The binder covers a surface made mostly of β-strands on a bacterial YbjN domain-containing protein, where leucines and valines lie among charged and polar side chains. The binder is a nanobody of 121 residues.

Target sequence: MVTREDIQSFIDRLDGMVQEVEEVQPGLWLIQTSESAEVVVHFNPSVVVLRVRVMEPPADESRRRELYRELLELNASDLVHGSYGLEGDHVVLTDALELESLDFSEFQASFDSILLALASHMGALAPYRER

Starting nanobody: QVQLQESGGGLVQPGGSLRLSCAASGRIDSDSVVSWFRQAPGKEREFVAVAILWLGRTFYADSVQGRFTVSRDDAKNTVYLQMNSLKPEDTAVYYCAIRRKLSSGRVATYWGQGTQVTVSS

The predicted pose of the binder on its target:
């Protein structure tokens, strides 16, 4: 079973992609990436969850509706890892990884994939960021 | 530069409640992380709670889980720590801290001066 210490080791090995890391309590890491993304890694029983901040939804109801449709379409067509969702009034990109047989290459693949997805979807989401 | 001021501490009986406030001199952005720590006499400073604002989640130390709640009032740039079912073991100076991202991409942490909580029968 992959441990908290193993996840710490995986995070340490994300060389080049990571600007700052803070473990604010055992099993909860705040990561600032070199591309200015914010990633939260949370160690839970049986899973580790990666969450990437995407955006605040626009205040306008019509624009929010359009955004949510776009996010659902991206979930269905473009994401290899994780999914867009809403948490607390923010759009968040989340991936959950089973701990039992998790290795670094799988952890890195998730980390890289969700950050790449966010970057590649920048154009599609841009119209919704201005409010 | 953010300045933080805690208040709301005091003397309370076991089983009682207090609400601590942490007033910030500037806006608390959604990309901020707000934490509460405490330090009892002769002990190391210990984690109490952390709120990751953009995630809408708060994480608590095991010793306070279910008894303490973090909340905030954005209009007042204030974060609260509601402390219920207080025990003598909760006696400490309580500190708030705000971790925020600077325009440089680096992260800065700002601390308050602390407020004393004493739980005594």
């Amino acid at each position: 079973m992959v441990t908290r210490e193993d996840i710490q080791s995986f995070i340490d090995r994300l060389d080049g992609m990571v600007q700052e890391v803070e473990e604010v309590q055992p099993g909860l890491w705040l990561i600032q990436t070199s591309e200015s993304a914010e990633v939260v890694v949370h160690f839970n029983p049986s899973v580790v969850v990666l969450r990437v901040r995407v955006m605040e939804p626009p205040a306008d109801e019509s624009r929010r509706r359009e955004l949510y449709r776009e996010l659902l379409e991206l979930n269905a067509s473009d994401l290899v890892h994780g999914s867009y969702g809403l948490e607390g009034d923010h759009v968040v990109l989340t991936d959950a990884l089973e701990l039992e047989s998790l290795d670094f290459s799988e952890f890195q693949a998730s980390f890289d994939s969700i950050l790449l997805a966010l970057a590649s979807h920048m154009g599609a989401l841009a119209p919704y960021r201005e409010r | 530069q953010v300045q933080l001021q805690e208040s709301g501490g005091g003397l309370v009986q076991p089983g009682g409640s207090l609400r601590l406030s942490c007033a910030a001199s500037g806006r608390i952005d959604s990309d901020s992380v707000v934490s509460w720590f405490r330090q009892a006499p002769g002990k190391e400073r210990e984690f109490v709670a952390v709120a990751i604002l953009w995630l809408g989640r708060t994480f608590y130390a095991d010793s306070v889980q279910g008894r303490f709640t973090v909340s905030r009032d954005d209009a007042k740039n204030t974060v609260y720590l509601q402390m219920n079912s207080l025990k003598p073991e909760d006696t400490a100076v309580y500190y708030c801290a705000i971790r925020r991202k600077l325009s440089s991409g680096r992260v800065a942490t700002y601390w308050g001066q602390g407020t004393q909580v004493t739980v005594s029968s």

All structures and outcomes here come from comparing computer predictions, not from measurement. Numbering runs sequentially along each chain, with no antibody scheme. Substitutions are always in the binder, and each trial is judged against the reference, meaning the best design so far.

Is the V33T/R57E/S104N variant predicted to bind more tightly or more loosely than the starting design?

Result: More tightly, and it becomes the reference. In CDR2, R57 forms a salt bridge with target E87 but lies against the like charge of target R51. E57 reverses this, pairing with R51 while sitting near E87. Binder R99 also gains a salt bridge to target E38. Binder T33 keeps the valine's contact with target L30, and position 104 has no steady partner. The charge reversal is a plausible cause, though it is not tested alone.

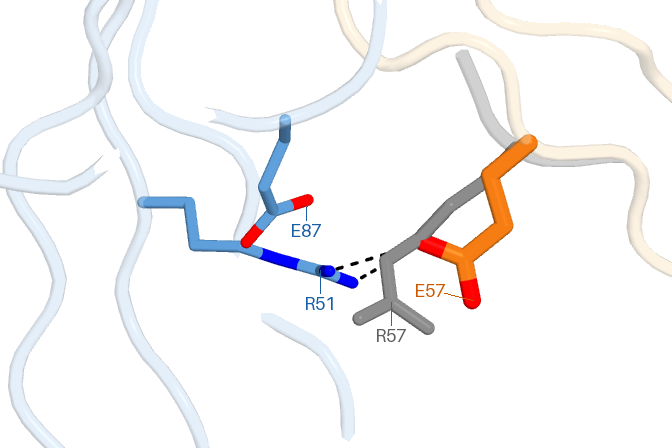
R57E beside target R51 and E87, with the old side chain gray, the new one orange and target residues blue. Here and below, any dashes link polar atoms that lie close in one sampled model; the text follows the consensus of the predictions, so the two can differ.

Suppose you are deciding whether to order L55N. Should you expect better or worse binding?

Result: Far worse; predicted binding drops sharply. L55 in CDR2 rests against target V40, R51 and V92, whereas the asparagine variant cannot be placed reliably. A polar amide probably suits this largely nonpolar patch poorly.

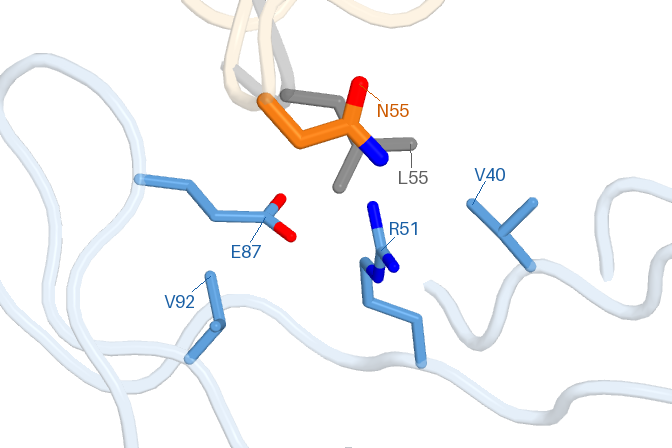
L55N with target V40, R51, E87 and V92.

How would you characterise the impact of L55Y/E57D on the modelled bound state?

Result: It is destabilised. Y55 still meets target V40 and R51, adding a backbone hydrogen bond with the latter, but loses target V92. D57, one carbon shorter than glutamate, gives up the salt bridge to target R51. Either loss could outweigh a new contact between binder F59 and target Q25.

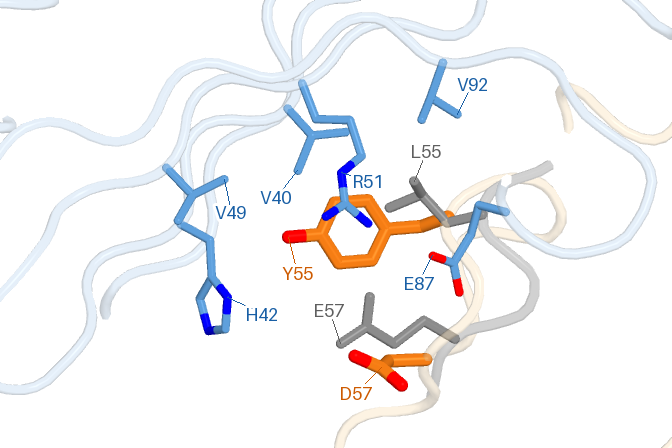
L55Y/E57D with target V40, H42, V49, R51, E87 and V92.

Could R99N boost predicted binding?

Result: No, it likely reduces binding greatly. R99 in CDR3 forms salt bridges with target E22 and E38 and lies against target L30. Asparagine is short and neutral, so it presumably cannot serve both acids, and no dependable binding arrangement emerges.

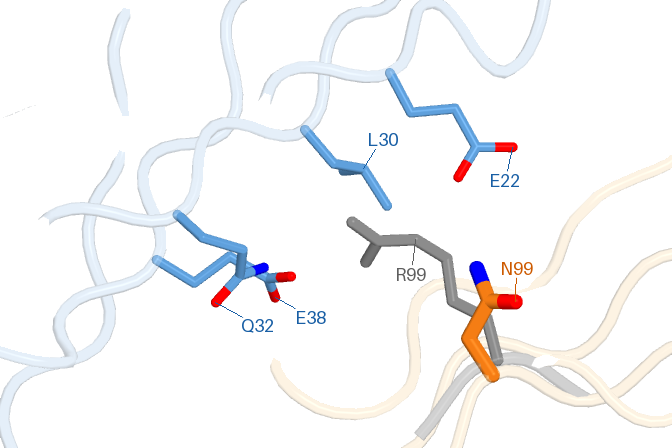
R99N, overlaid on the earlier design's pose, with target E22, L30, Q32 and E38.

Is T109H expected to increase affinity for the target?

Result: Yes, an increase is expected, and H109 is carried forward. T109 in CDR3 has no lasting contact, while histidine reaches target E22, leaning on it and forming a hydrogen bond. This added contact is the likely source of the gain.

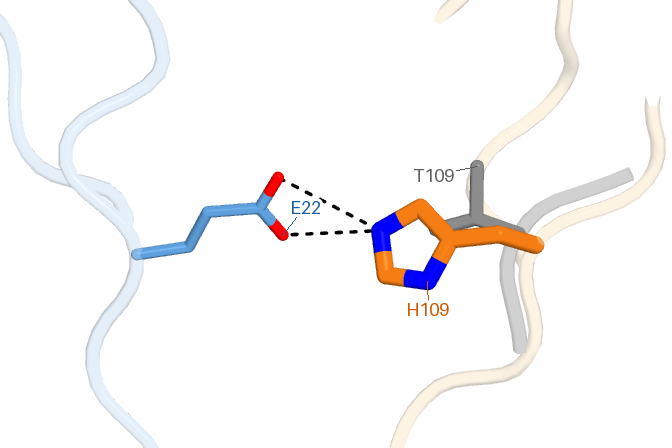
T109H beside target E22.

Does T58V make the modelled binding tighter or looser?

Result: Neither; it is predicted to bind about as well, and the reference stands. Although both its CDR2 neighbours touch the target, position 58 makes no consistent contact as threonine or as the similarly shaped valine.

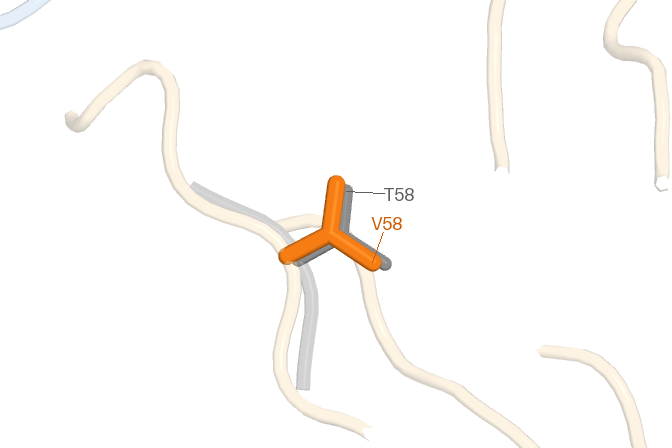
T58V, with no target residue near enough to be drawn.

Before ordering V50A/L55P/V107A, would you expect it to bind better or worse than the reference?

Result: Much worse, by prediction, with no trustworthy placement on the target. Binder V50 and V107 ordinarily touch target V24 and Q32 respectively, and alanine shortens both. Proline removes the leucine that covers target V40, R51 and V92, and may also distort CDR2. These effects cannot be separated here.

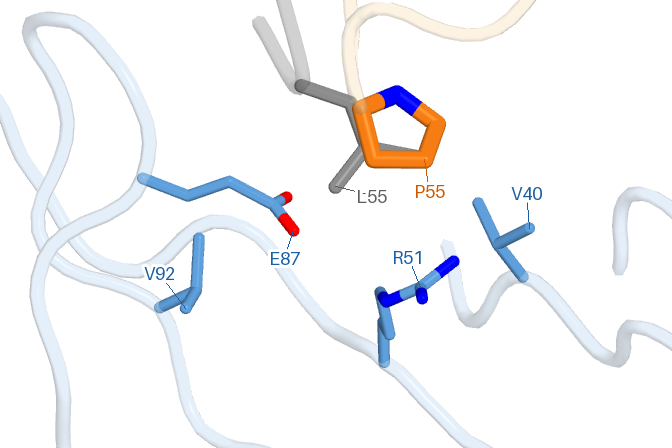
L55P with target V40, R51, E87 and V92.

What does S30E/L55D/R99M do to the computed bound state?

Result: It is strongly destabilised, and the binder's position becomes uncertain. The substitutions replace a serine hydrogen-bonded to target R53, put an acid where leucine meets target V40 and V92, and remove the charge that pairs with target E22 and E38. The earlier single substitutions make positions 55 and 99 the natural suspects.

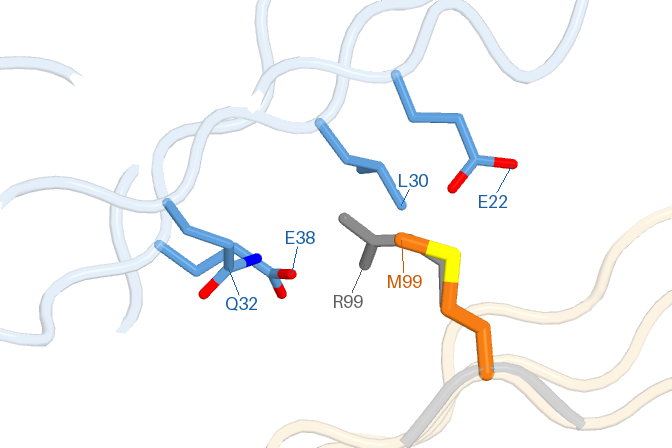
R99M, overlaid on the earlier design's pose, with target E22, L30, Q32 and E38.

Could R106S strengthen the binder's hold on the target?

Result: No, predicted binding stays level, and R106 is retained. Arginine and serine alike only graze target E20. A backbone hydrogen bond between binder N104 and target Q19 disappears at no evident cost.

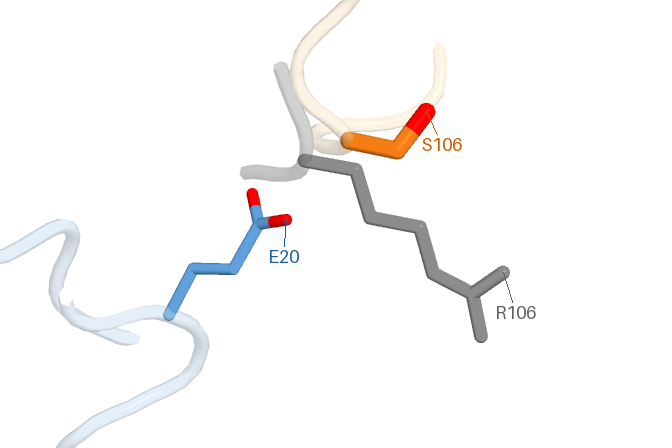
R106S near target E20.

Is S32Y/K101P expected to raise affinity?

Result: Yes, a rise is expected, and both substitutions join the reference. The contacts do not explain it. Binder position 32 has no steady partner before or after, and P101 trades the lysine's hydrogen bond to the backbone of target S36 for glancing contact with target Q32 and E38. Binder W54 and N104 also lose backbone hydrogen bonds with target H90 and Q19 respectively. Proline may stiffen CDR3 usefully, but the tyrosine could equally be responsible.

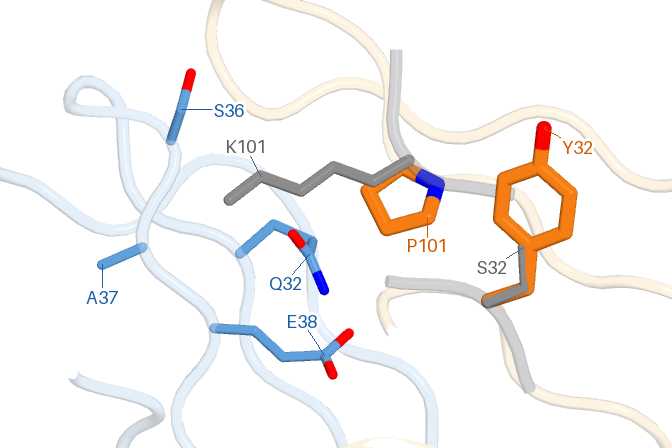
K101P and S32Y with target Q32, S36, A37 and E38.

Is S30D/G56L/V107R predicted to bind more tightly or more loosely than the reference?

Result: Far more loosely, despite several new contacts. L56 settles against target E87 and G88, R107 engages target E20 and E38, and binder D31 pairs with target R53. However, D30 sits near the like charge of target E56, binder L55 loses target V92, and binder R99 loses its salt bridge to target E38. The additions may be displacing more valuable interactions.

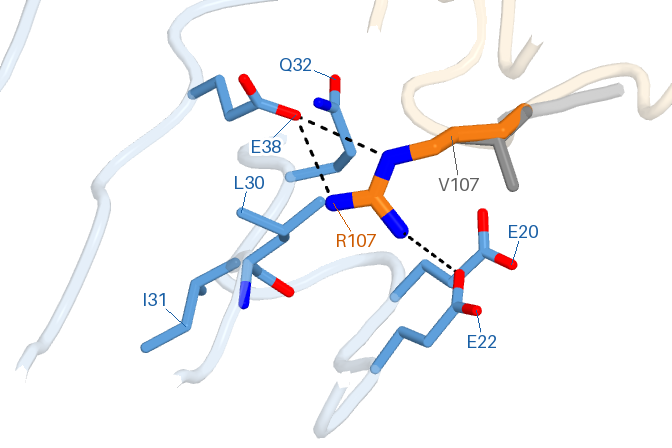
V107R with target E20, E22, L30, I31, Q32 and E38.

If you ordered R106Q, should you expect better or worse binding?

Result: Neither; the prediction is about the same, so the reference is unchanged. Glutamine skims target E20 as arginine does, and binder P101 makes fuller contact with target Q32. As with serine, the charge at position 106 appears dispensable.

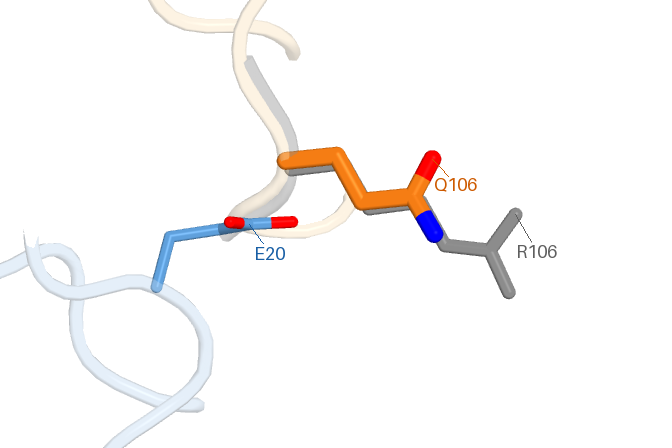
R106Q near target E20.

How does S30R/V50A/R106F affect the modelled bound state?

Result: It is destabilised, and the binder shifts on the target. F106 finds a new patch that includes target A37, L118 and M122. R30 exchanges hydrogen bonds with target R53 and H90 for a salt bridge to target E56, while A50 scarcely reaches target V24. Binder T33, F47 and I52 lose their respective contacts with target L30, Q25 and V40. The new patch apparently fails to repay what is lost on the strands.

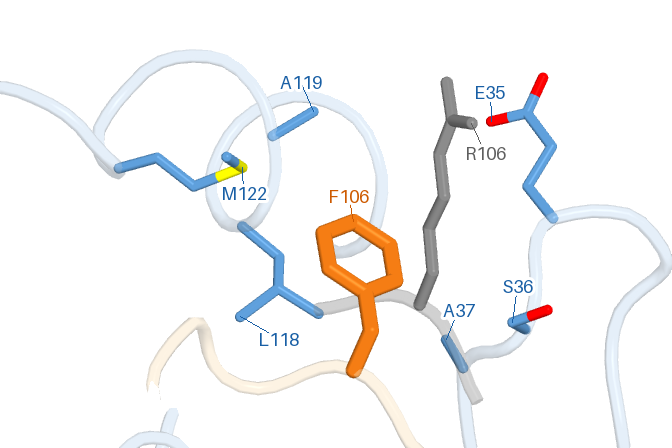
R106F, with the old binder overlaid on the new pose, beside target E35, S36, A37, L118, A119 and M122.

Could V107H boost binding?

Result: No, predicted binding falls steeply. Histidine keeps the valine's contact with target Q32 and adds hydrogen bonds to target E20, while binder N104 regains its backbone bond with target Q19. These contacts do not account for the fall, though partly burying polar groups might carry a cost.

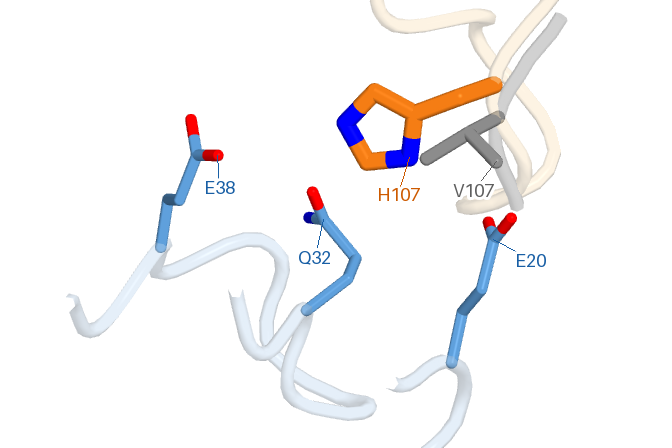
V107H with target E20, Q32 and E38.

Is T33W expected to increase affinity?

Result: No; a large decrease is expected. In CDR1, T33 touches only target L30, whereas tryptophan also reaches target V24 and V40 and hydrogen-bonds to target E38. Meanwhile binder R99 loses its contact with target L30 and its salt bridge to E38, and binder H109 loses its hydrogen bond to target E22. The bulky ring seems to crowd out CDR3.

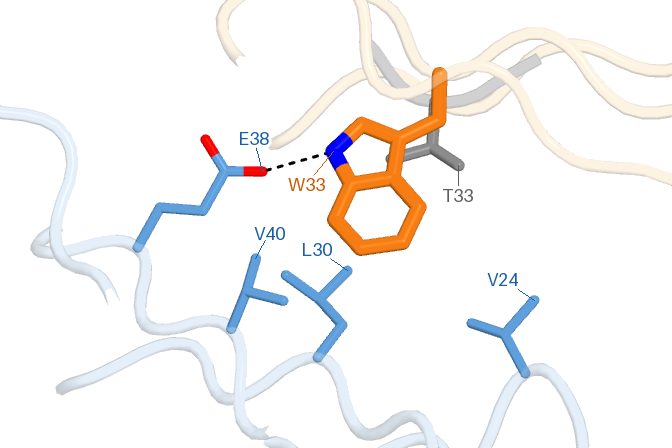
T33W with target V24, L30, E38 and V40.

Is S30G/I52F/N104H predicted to bind more tightly or more loosely?

Result: Far more loosely, with no convincing bound arrangement. I52 in CDR2 fits against target L28, L30 and V40, where phenylalanine may be too large. Glycine removes the serine that bonds to target R53 and H90, while binder N104 makes only faint contacts to begin with. No single substitution can be assigned the loss.

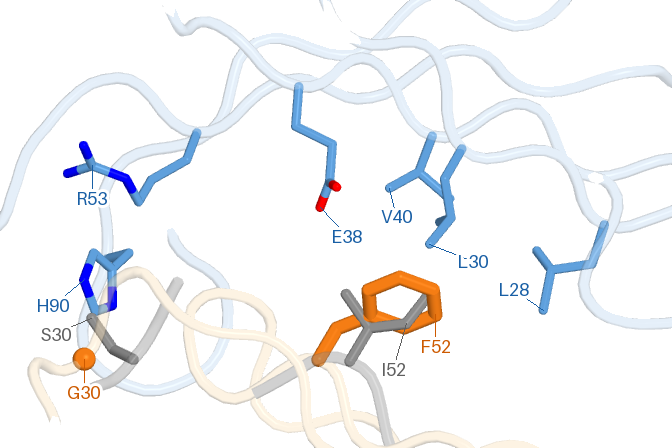
I52F and S30G with target L28, L30, E38, V40, R53 and H90.

The best design overall carries S32Y/V33T/R57E/K101P/S104N/T109H. It is predicted to bind far better than the start, and its interface is modelled with confidence.

Final nanobody: QVQLQESGGGLVQPGGSLRLSCAASGRIDSDYTVSWFRQAPGKEREFVAVAILWLGETFYADSVQGRFTVSRDDAKNTVYLQMNSLKPEDTAVYYCAIRRPLSNGRVAHYWGQGTQVTVSS

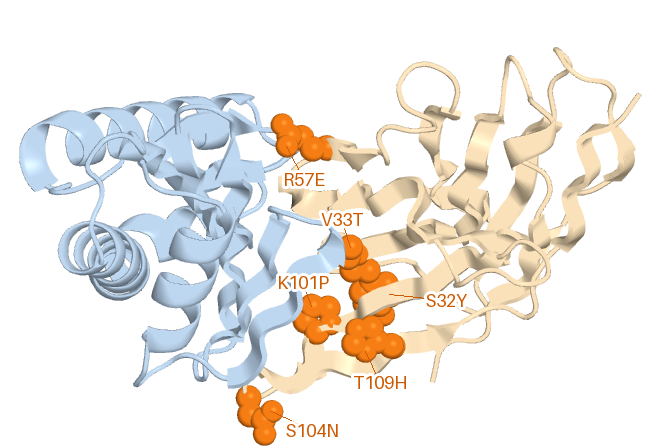
The whole final complex, with the target pale blue, the binder pale orange and side chains that differ from the start as orange spheres.

The predictions favor a binder that lays nonpolar CDR2 side chains across the target's strands. Binder I52 covers target L28, L30 and V40, and binder L55 covers target V40, R51 and V92; every variant lacking that leucine fares worse. Binder W54 spans target residues including V40, R53 and V92 and hydrogen-bonds to target E38, while binder F47, V50 and F59 extend the packing. The three aromatic residues are never substituted, so their importance is inferred from contacts alone.

Around this core, the predictions favor matched polar partners: glutamate at binder position 57 for target R51, arginine at 99 for target E22 and E38, histidine at 109 for target E22, and serine at 30 for target R53 and H90. Binder Y32 and P101 are favored as a pair, for unclear reasons. Position 58 tolerates valine, and 106 tolerates serine or glutamine.

The predictions disfavor polar replacements for binder L55, loss of the long, positive side chain at 99, and bulky residues at 33 or 107, where compact threonine and valine do better. Above all, they discourage adding contacts at the expense of the packing on the strands or the salt bridges of binder R99.